# A nanobody against a HesB family protein

Our target is a HesB family protein from Cytophagales: MKLPLTVTSEALEATRQIIASKQIPKKYGLRIGIRGKGCAGSQQFLLGFDTATEQDHEYTLEGLPVYIDKAHLMYVIGLELAYETDDEGNQGFTFNNPKG

Our starting nanobody, numbered sequentially along the chain, is: QVQLVESGGGLVQAGGSLRLSCAASGFTFSVWRMEWYRQAPGKEREGVAEISPDGHGTRYADSVKGRFTISRDNAKNTVYLQMNSLKPEDTAVYYCNVQEGSGKGPGIGYWGQGTQVTVSA

A model of the two together, with the target as the first chain:
């Protein structure tokens, strides 16, 4: 399947560097989705290393396994996963929505 | 090597209790918020409870308030979820999670492989 969102070159490279530095096991891939509305009170994007479930669509991005829960697809389609430096000099991932 | 290992799941009858544990290693446990999530068959993964680094700030999903209690032991690098008055709707795989990072976007999260909780009617 074609990946339903854009992952910038910087975000992919950052992911690979984290995998190497944290020694993430090969059975893990990158999970992209939403946390839902639970204890946080509002919907938030989810990014992390996880193993696949039967509920996932599975993708490969330049050798990186990517997992997206089937129920989350409509919330992440068309977004951009980027890697940016914040106002305090900290680097981190962001989800950008080109529609605003 | 970041590692999160959940345990304590099982089969329990409605009205029963379970206590989940999540042993953490490979990061500075005491400075990060820890969270429990669950994923029921055919549903999205949802946040259940979260706990501040010092253990005093807690939040719960409305569906579990009054029944579930999150706690942590920073000396043992472990977070717990006490689940009381269990209902069949609580059936799910339960995952612990840490969000490592700072800034305004999502931090990159680390997930365990989960522990199954099954509540029979």
């Amino acid at each position: 399947m074609k990946l339903p969102l854009t992952v910038t070159s910087e975000a992919l490279e950052a992911t690979r560097q984290i995998i190497a530095s944290k020694q993430i096991p090969k059975k893990y891939g990158l999970r992209i989705g939403i946390r839902g509305k639970g204890c946080a009170g509002s919907q938030q994007f989810l990014l992390g290393f996880d193993t696949a479930t039967e509920q996932d669509h599975e993708y490969t991005l330049e050798g990186l396994p990517v997992y997206i829960d089937k129920a989350h697809l409509m919330y992440v389609i068309g977004l951009e996963l980027a890697y940016e430096t914040d106002d305090e000099g900290n680097q981190g991932f962001t989800f950008n929505n080109p529609k605003g | 090597q970041v590692q999160l290992v959940e345990s304590g799941g099982g089969l329990v009858q409605a009205g029963g209790s379970l206590r989940l544990s999540c042993a953490a290693s490979g990061f500075t446990f005491s400075v990060w918020r820890m969270e429990w999530y669950r994923q029921a068959p055919g549903k999205e993964r949802e946040g259940v409870a979260e706990i501040s680094p010092d253990g005093h700030g807690t939040r719960y999903a409305d569906s579990v308030k009054g029944r579930f209690t999150i706690s942590r032991d920073n000396a043992k690098n472990t977070v717990y979820l006490q689940m009381n008055s269990l209902k069949p709707e609580d059936t799910a795989v339960y995952y612990c999670n840490v969000q490592e990072g700072s800034g305004k976007g999502p931090g990159i999260g680390y997930w365990g492989q989960g522990t199954q909780v099954t509540v029979s009617a």

Every structure and every effect on binding here is computed, not measured.

## CDR2 and CDR3

We begin with Glu50Lys, in the binder's CDR2, and predicted affinity declines from the reference, which for now is the starting design. The substitution reverses a charge, but neither version settles reliably on the target, so we have no contacts to explain the decline.

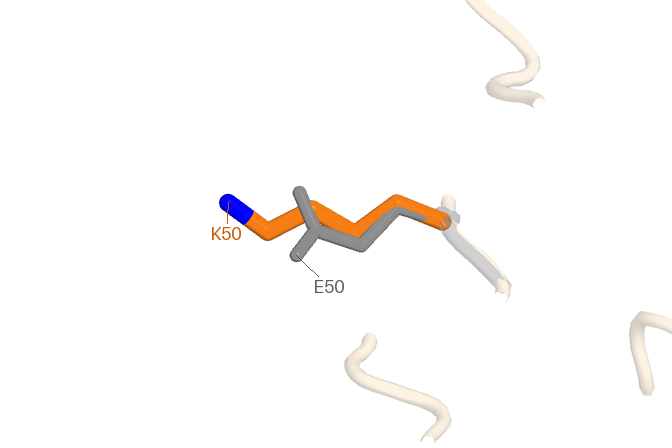
Glu50Lys, with the old binder laid onto the new pose and no target residue near enough to draw; close-ups show old side chains in gray, new ones in orange and target residues in blue. Each close-up shows one of several predicted models, with close polar atoms joined by dashes; the discussion ignores those that don't recur across predictions.

Next, Tyr110Asn, in CDR3, is predicted to disfavor complex formation. A small amide replaces an aromatic ring, and the binder's placement is uncertain both before and after.

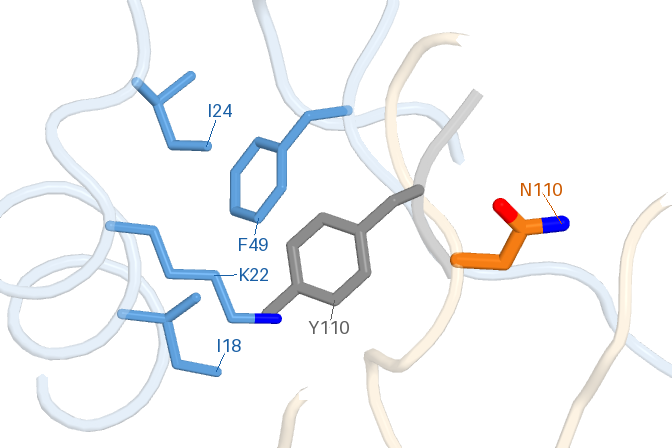
Tyr110Asn, with target Ile18, Lys22, Ile24 and Phe49.

After Tyr110His, at the same position, the binder is predicted to bind more loosely. Histidine keeps a ring, though a smaller and more polar one, and again there is no dependable complex to inspect.

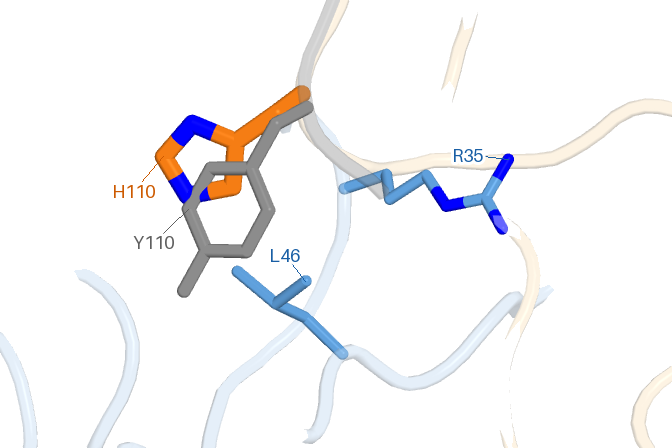
Tyr110His, with the old binder laid onto the new pose, and target Arg35 and Leu46.

With Gln99Trp, near the start of CDR3, predicted affinity goes down. The bulky indole leaves the binding mode unresolved, so the reason stays open.

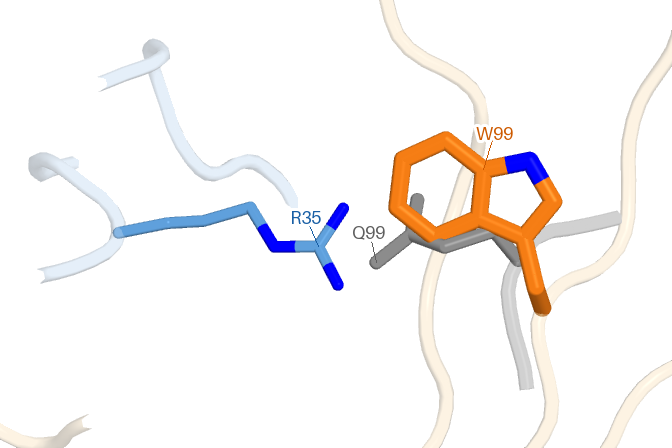
Gln99Trp, with target Arg35.

## The framework and CDR3

For Val48Phe, in the framework, the prediction is a gain in binding. The binder now takes up a defined position, with Phe48 just grazing target Cys39. So light a touch hardly explains the gain; the larger side chain may act indirectly, by adjusting the framework. This design becomes the reference.

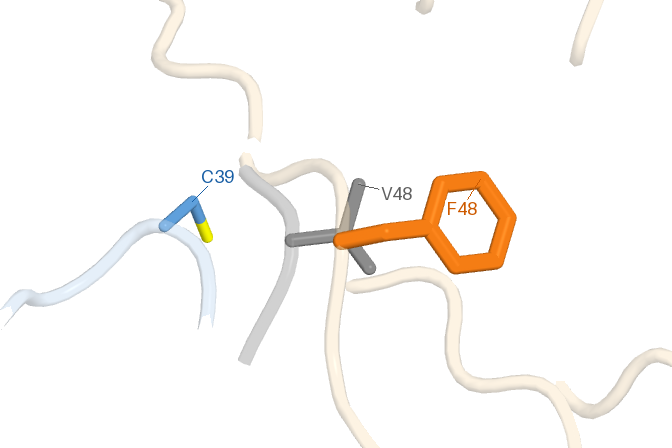
Val48Phe, with target Cys39.

Once Gly107Val is introduced into CDR3, we expect a weaker binder. The glycine lightly touches target Leu47, and with valine the defined placement disappears. Perhaps a branched side chain is too bulky here, or restricts the backbone too much.

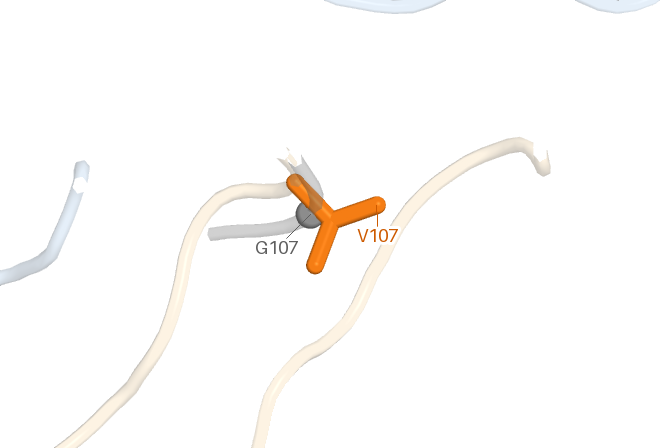
Gly107Val, with no target residue near enough to draw.

With Tyr110Ala, predicted affinity falls below the reference. We can now see the tyrosine resting against target Ile24 and Phe49. Alanine leaves no reliable complex, plausibly because a methyl group cannot cover that hydrophobic surface.

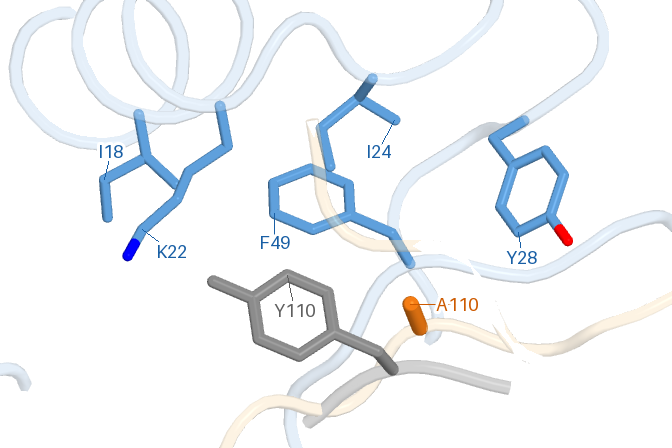
Tyr110Ala, laid onto the earlier design's pose, with target Ile18, Lys22, Ile24, Tyr28 and Phe49.

## CDR3 and the surface around target Ile24

Glu100Trp, in CDR3, is predicted to favor complex formation, and by a large margin. The glutamate only brushes target Lys22, whereas tryptophan packs against both Lys22 and Ile24. A broad ring probably suits the lysine's hydrocarbon stem and the isoleucine beside it.

Other contacts appear too: the backbone of binder Gln1 hydrogen-bonds to target Gln23, binder Tyr37 meets target Leu46, and binder Tyr110 reaches target Pro25. We carry Trp100 forward with Phe48 as the new reference.

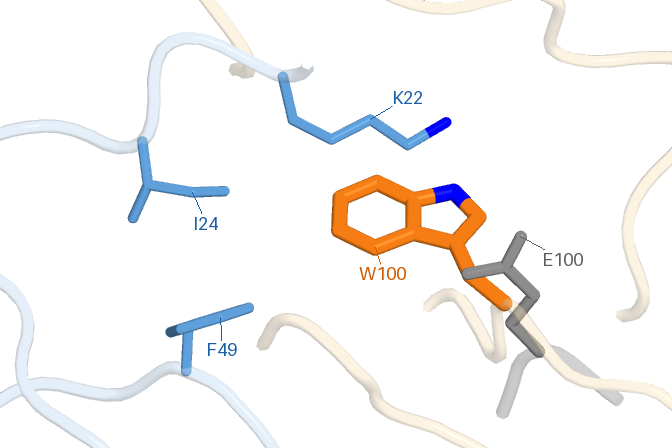
Glu100Trp, with target Lys22, Ile24 and Phe49.

After Lys104Arg, also in CDR3, the binder is expected to bind about as before. Lysine forms a salt bridge with target Glu88, while arginine merely skims target Asp86. Binder Tyr37 trades its packing on target Leu46 for a hydrogen bond to target Arg35. Binder Glu44 loses its hydrogen bond to target His72, and binder Glu50 its salt bridge to Arg35. These polar links seem exchangeable, and the reference stays.

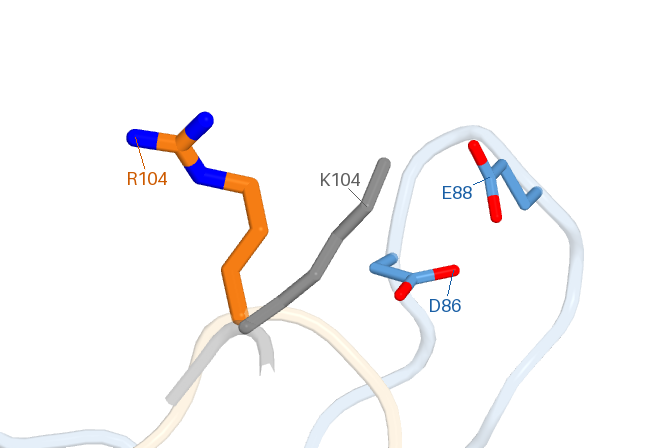
Lys104Arg, with target Asp86 and Glu88.

We return to Tyr110Asn, now on this reference, and predicted affinity goes sharply down. The tyrosine lies against target Ile24, Pro25 and Tyr28, and hydrogen-bonds to Tyr28. With asparagine, the binder has no settled position. An amide can make hydrogen bonds, but presumably cannot replace the ring's packing.

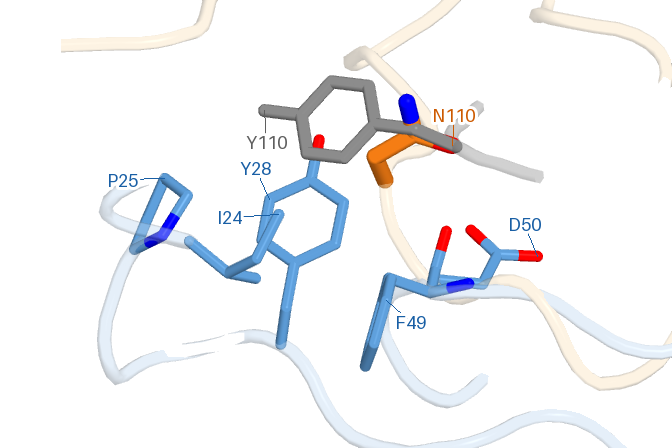
Tyr110Asn, laid onto the earlier design's pose, with target Ile24, Pro25, Tyr28, Phe49 and Asp50.

For Phe48Leu in the framework, together with Lys104Gly, Ile108Arg and Tyr110Phe in CDR3, the prediction is a large loss of binding. No trustworthy complex remains. In the reference, binder Ile108 sits among target Ile18, Leu47, Phe49 and Phe93, a greasy setting that should suit a charged arginine poorly. But this design also removes the Lys104 salt bridge and alters the contacts at binder positions 48 and 110, so we cannot single out a cause.

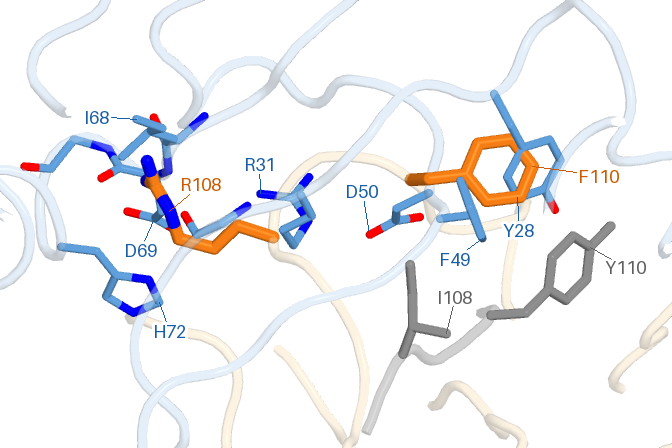
Ile108Arg and Tyr110Phe, laid onto the earlier design's pose, with target residues including Tyr28, Arg31, Phe49 and Asp50.

Once Tyr110Lys is introduced, we expect a far weaker binder. The tyrosine's seat on target Ile24, Pro25 and Tyr28 goes, along with any defined placement. Lysine has length, but a flexible, charged chain seems a poor stand-in for a flat ring.

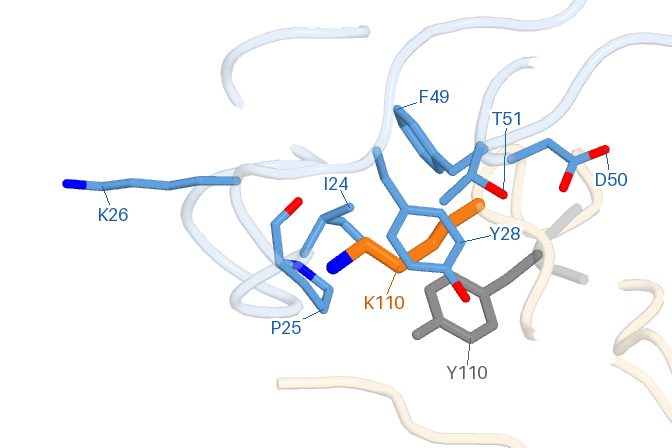
Tyr110Lys, laid onto the earlier design's pose, with target residues including Ile24, Pro25, Tyr28 and Phe49.

## CDR3 along the target's strands

With Pro106Ala, Ile108Pro, Gly109Asp and Tyr110Phe, all in CDR3, predicted affinity declines steeply from the reference. Binder Ala106 still touches target Phe95, but swaps proline's packing on target Phe93 for a backbone hydrogen bond. Binder Pro108 loses target Leu47. Binder Asp109 keeps the glycine's backbone hydrogen bonds to target Leu47 and Phe49, and adds a salt bridge to target Arg35. Binder Phe110 keeps the ring packing and reaches Phe49, without the bond to target Tyr28.

Binder Tyr37, Glu44 and Glu50 change as they do with Lys104Arg. Poorer hydrophobic fit or backbone strain may matter, but the contacts do not clearly account for so large a drop.

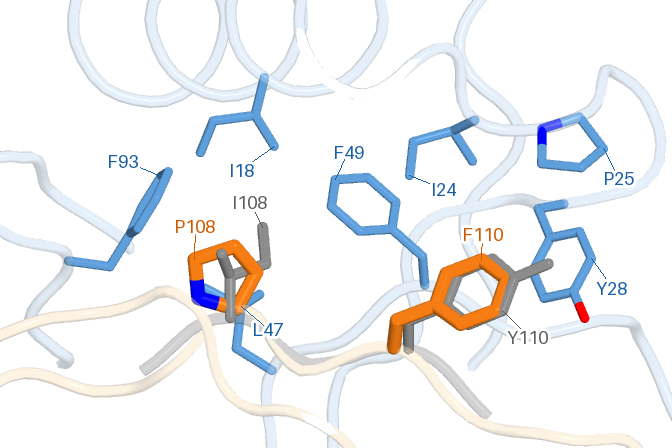
Ile108Pro and Tyr110Phe, with target Ile18, Ile24, Pro25, Tyr28, Leu47, Phe49 and Phe93.

Glu50Val in CDR2, combined with Trp100Tyr, Lys104Asn and Tyr110Thr in CDR3, is predicted to disfavor complex formation strongly. The binder shifts on the target. Its Val50 gives up the salt bridge to target Arg35 and grazes target Cys39, while its Tyr100 packs on target Ile18 and Lys22, leaving Ile24. Neither Asn104 nor Thr110 finds a lasting partner.

Binder Gly109 also loses its backbone bond to target Leu47, and binder Tyr37 and Glu44 lose target Leu46 and His72. Removing the ring at 110 fits the earlier losses, though any of these substitutions could contribute.

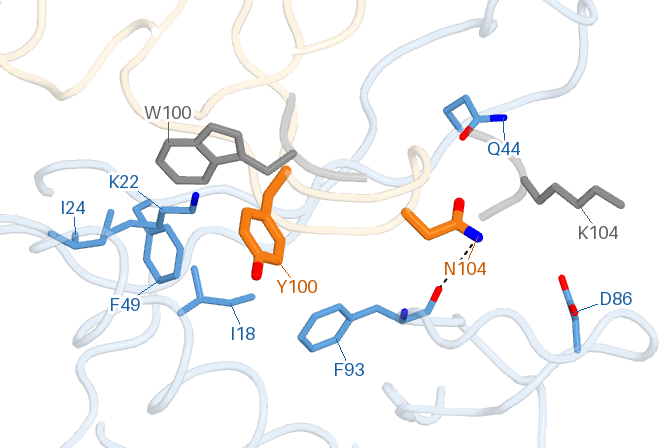
Trp100Tyr and Lys104Asn, with target residues including Ile18, Lys22, Ile24 and Asp86.

After Tyr110Phe alone, the binder is predicted to bind about as well as the reference. Phenylalanine loses the hydrogen bond to target Tyr28, yet still packs on target Ile24, Pro25 and Tyr28, and adds Phe49. Binder Val2 and Arg45 gain backbone bonds to target Gln23 and Gly36, respectively, and binder Tyr37, Glu44 and Glu50 rearrange as before. We can infer that the ring matters more than its hydroxyl. The reference keeps its tyrosine.

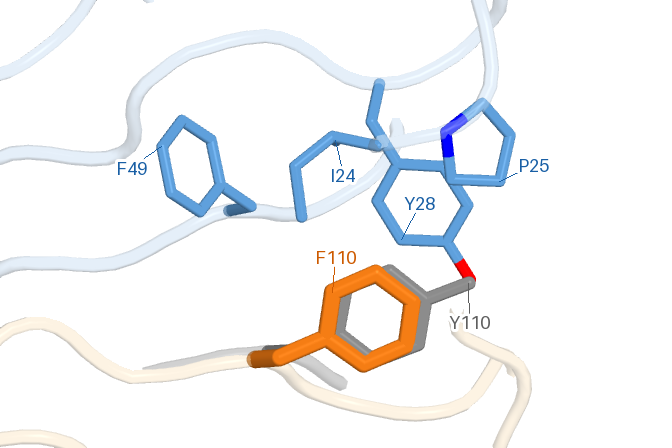
Tyr110Phe, with target Ile24, Pro25, Tyr28 and Phe49.

With Phe48Val in the framework and Trp100Asp, Pro106Thr and Gly107Ser in CDR3, predicted affinity goes far down. The complex is no longer well defined. This design removes both residues we have carried forward, and puts polar side chains where binder Pro106 packs on target Phe93 and Phe95 and binder Gly107 brushes target Leu47. Lost hydrophobic contact is a reasonable reading, but we cannot apportion it.

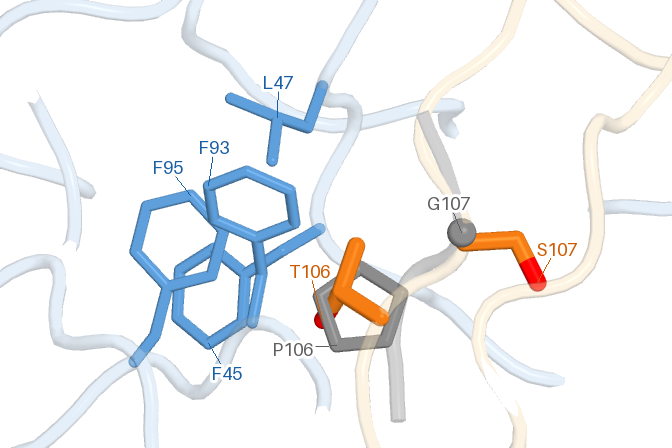
Pro106Thr and Gly107Ser, with target Phe45, Leu47, Phe93 and Phe95.

For Glu46Asn in the framework, with Gly105Phe, Gly107Ala and Tyr110Phe in CDR3, the prediction is a gain in binding. The clearest change is at binder position 105: glycine scarcely reaches target Phe93, whereas phenylalanine spreads across target Asp86, Asn90, Gln91, Gly92 and Thr94. Binder position 46 has no stable contact either way, Ala107 still just touches target Leu47, and Phe110 keeps the ring packing without the hydrogen bond.

Binder Tyr37 and Gln99 gain hydrogen bonds to target Arg35, and binder Val2 bonds to the backbone of target Gln23. Meanwhile binder Tyr37, Pro106 and Ile108 lose packing on target Leu46, Phe95 and Ile18, respectively. Phe105 is an attractive explanation, but this design does not isolate it. All four substitutions enter the reference.

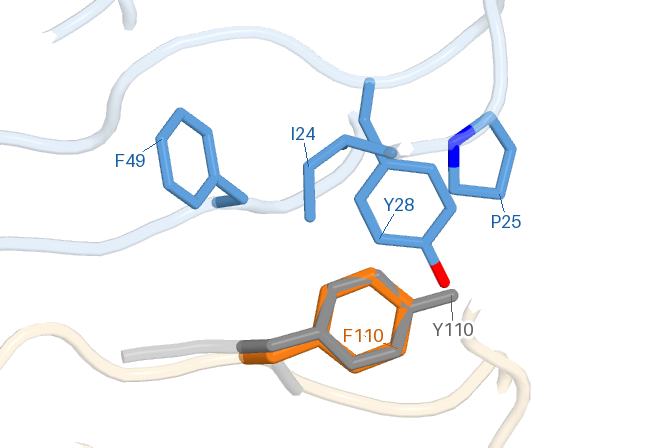
Tyr110Phe, with target Ile24, Pro25, Tyr28 and Phe49.

Once Phe105Asp is introduced, we expect a weaker binder. The ring's broad contact gives way to faint touches on target Gln44 and Phe93. Binder Asn46 gains a hydrogen bond to the backbone of target Gly36, and binder Trp100 and Lys104 add packing on target Phe49 and Gly92, but binder Glu44 and Gln99 lose their bonds to target His72 and Arg35. Aspartate probably covers too little of these strands, and its charge may be unwelcome near target Asp86. Phe105 stays.

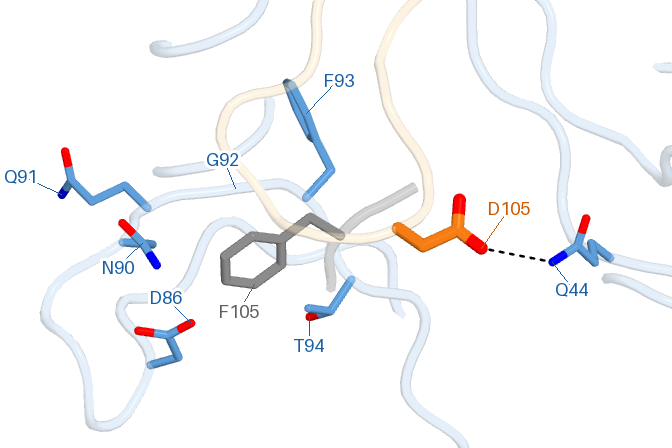
Phe105Asp, with target Gln44, Asp86, Asn90, Gln91, Gly92, Phe93 and Thr94.

## The whole interface

The best design carries Glu46Asn, Val48Phe, Glu100Trp, Gly105Phe, Gly107Ala and Tyr110Phe. It has a confidently modelled interface and is predicted to bind far better than the start.

Its sequence is: QVQLVESGGGLVQAGGSLRLSCAASGFTFSVWRMEWYRQAPGKERNGFAEISPDGHGTRYADSVKGRFTISRDNAKNTVYLQMNSLKPEDTAVYYCNVQWGSGKFPAIGFWGQGTQVTVSA

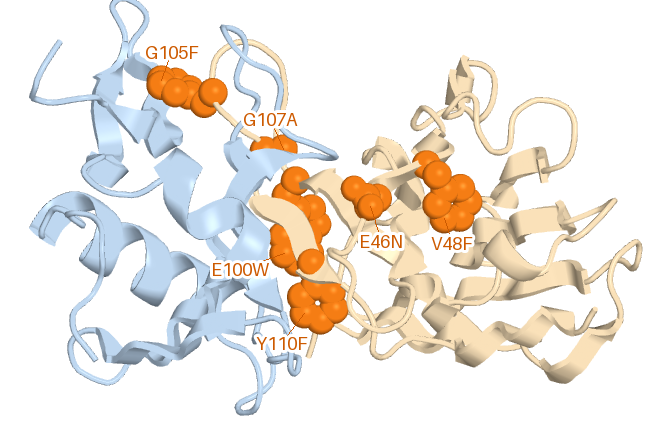
The final complex, with the target in pale blue, the binder in pale orange and side chains that differ from the start as orange spheres.

So what does this target want? The predictions favor aromatic packing from CDR3: tryptophan at binder position 100 against target Lys22 and Ile24, tyrosine or phenylalanine at 110 against target Ile24, Pro25 and Tyr28, and phenylalanine over aspartate at 105. They also favor framework Phe48, for less clear reasons.

The modelled complex seats binder Ile108 on target Leu47, Phe49 and Phe93, while binder Gly109 and Trp111 pair with the backbone of the target's Leu47–Phe49 strand. These look worth preserving, although none is tested alone. Around them, binder Glu35 and Glu50 form salt bridges with target Arg35, binder Arg45 with target Asp50, and binder Lys104 with target Asp86. Position 104 also tolerates arginine.

The predictions argue against small, polar or charged replacements at 110, valine at 107 where glycine or alanine fits, and giving up hydrophobic packing in the hope that a new salt bridge will compensate.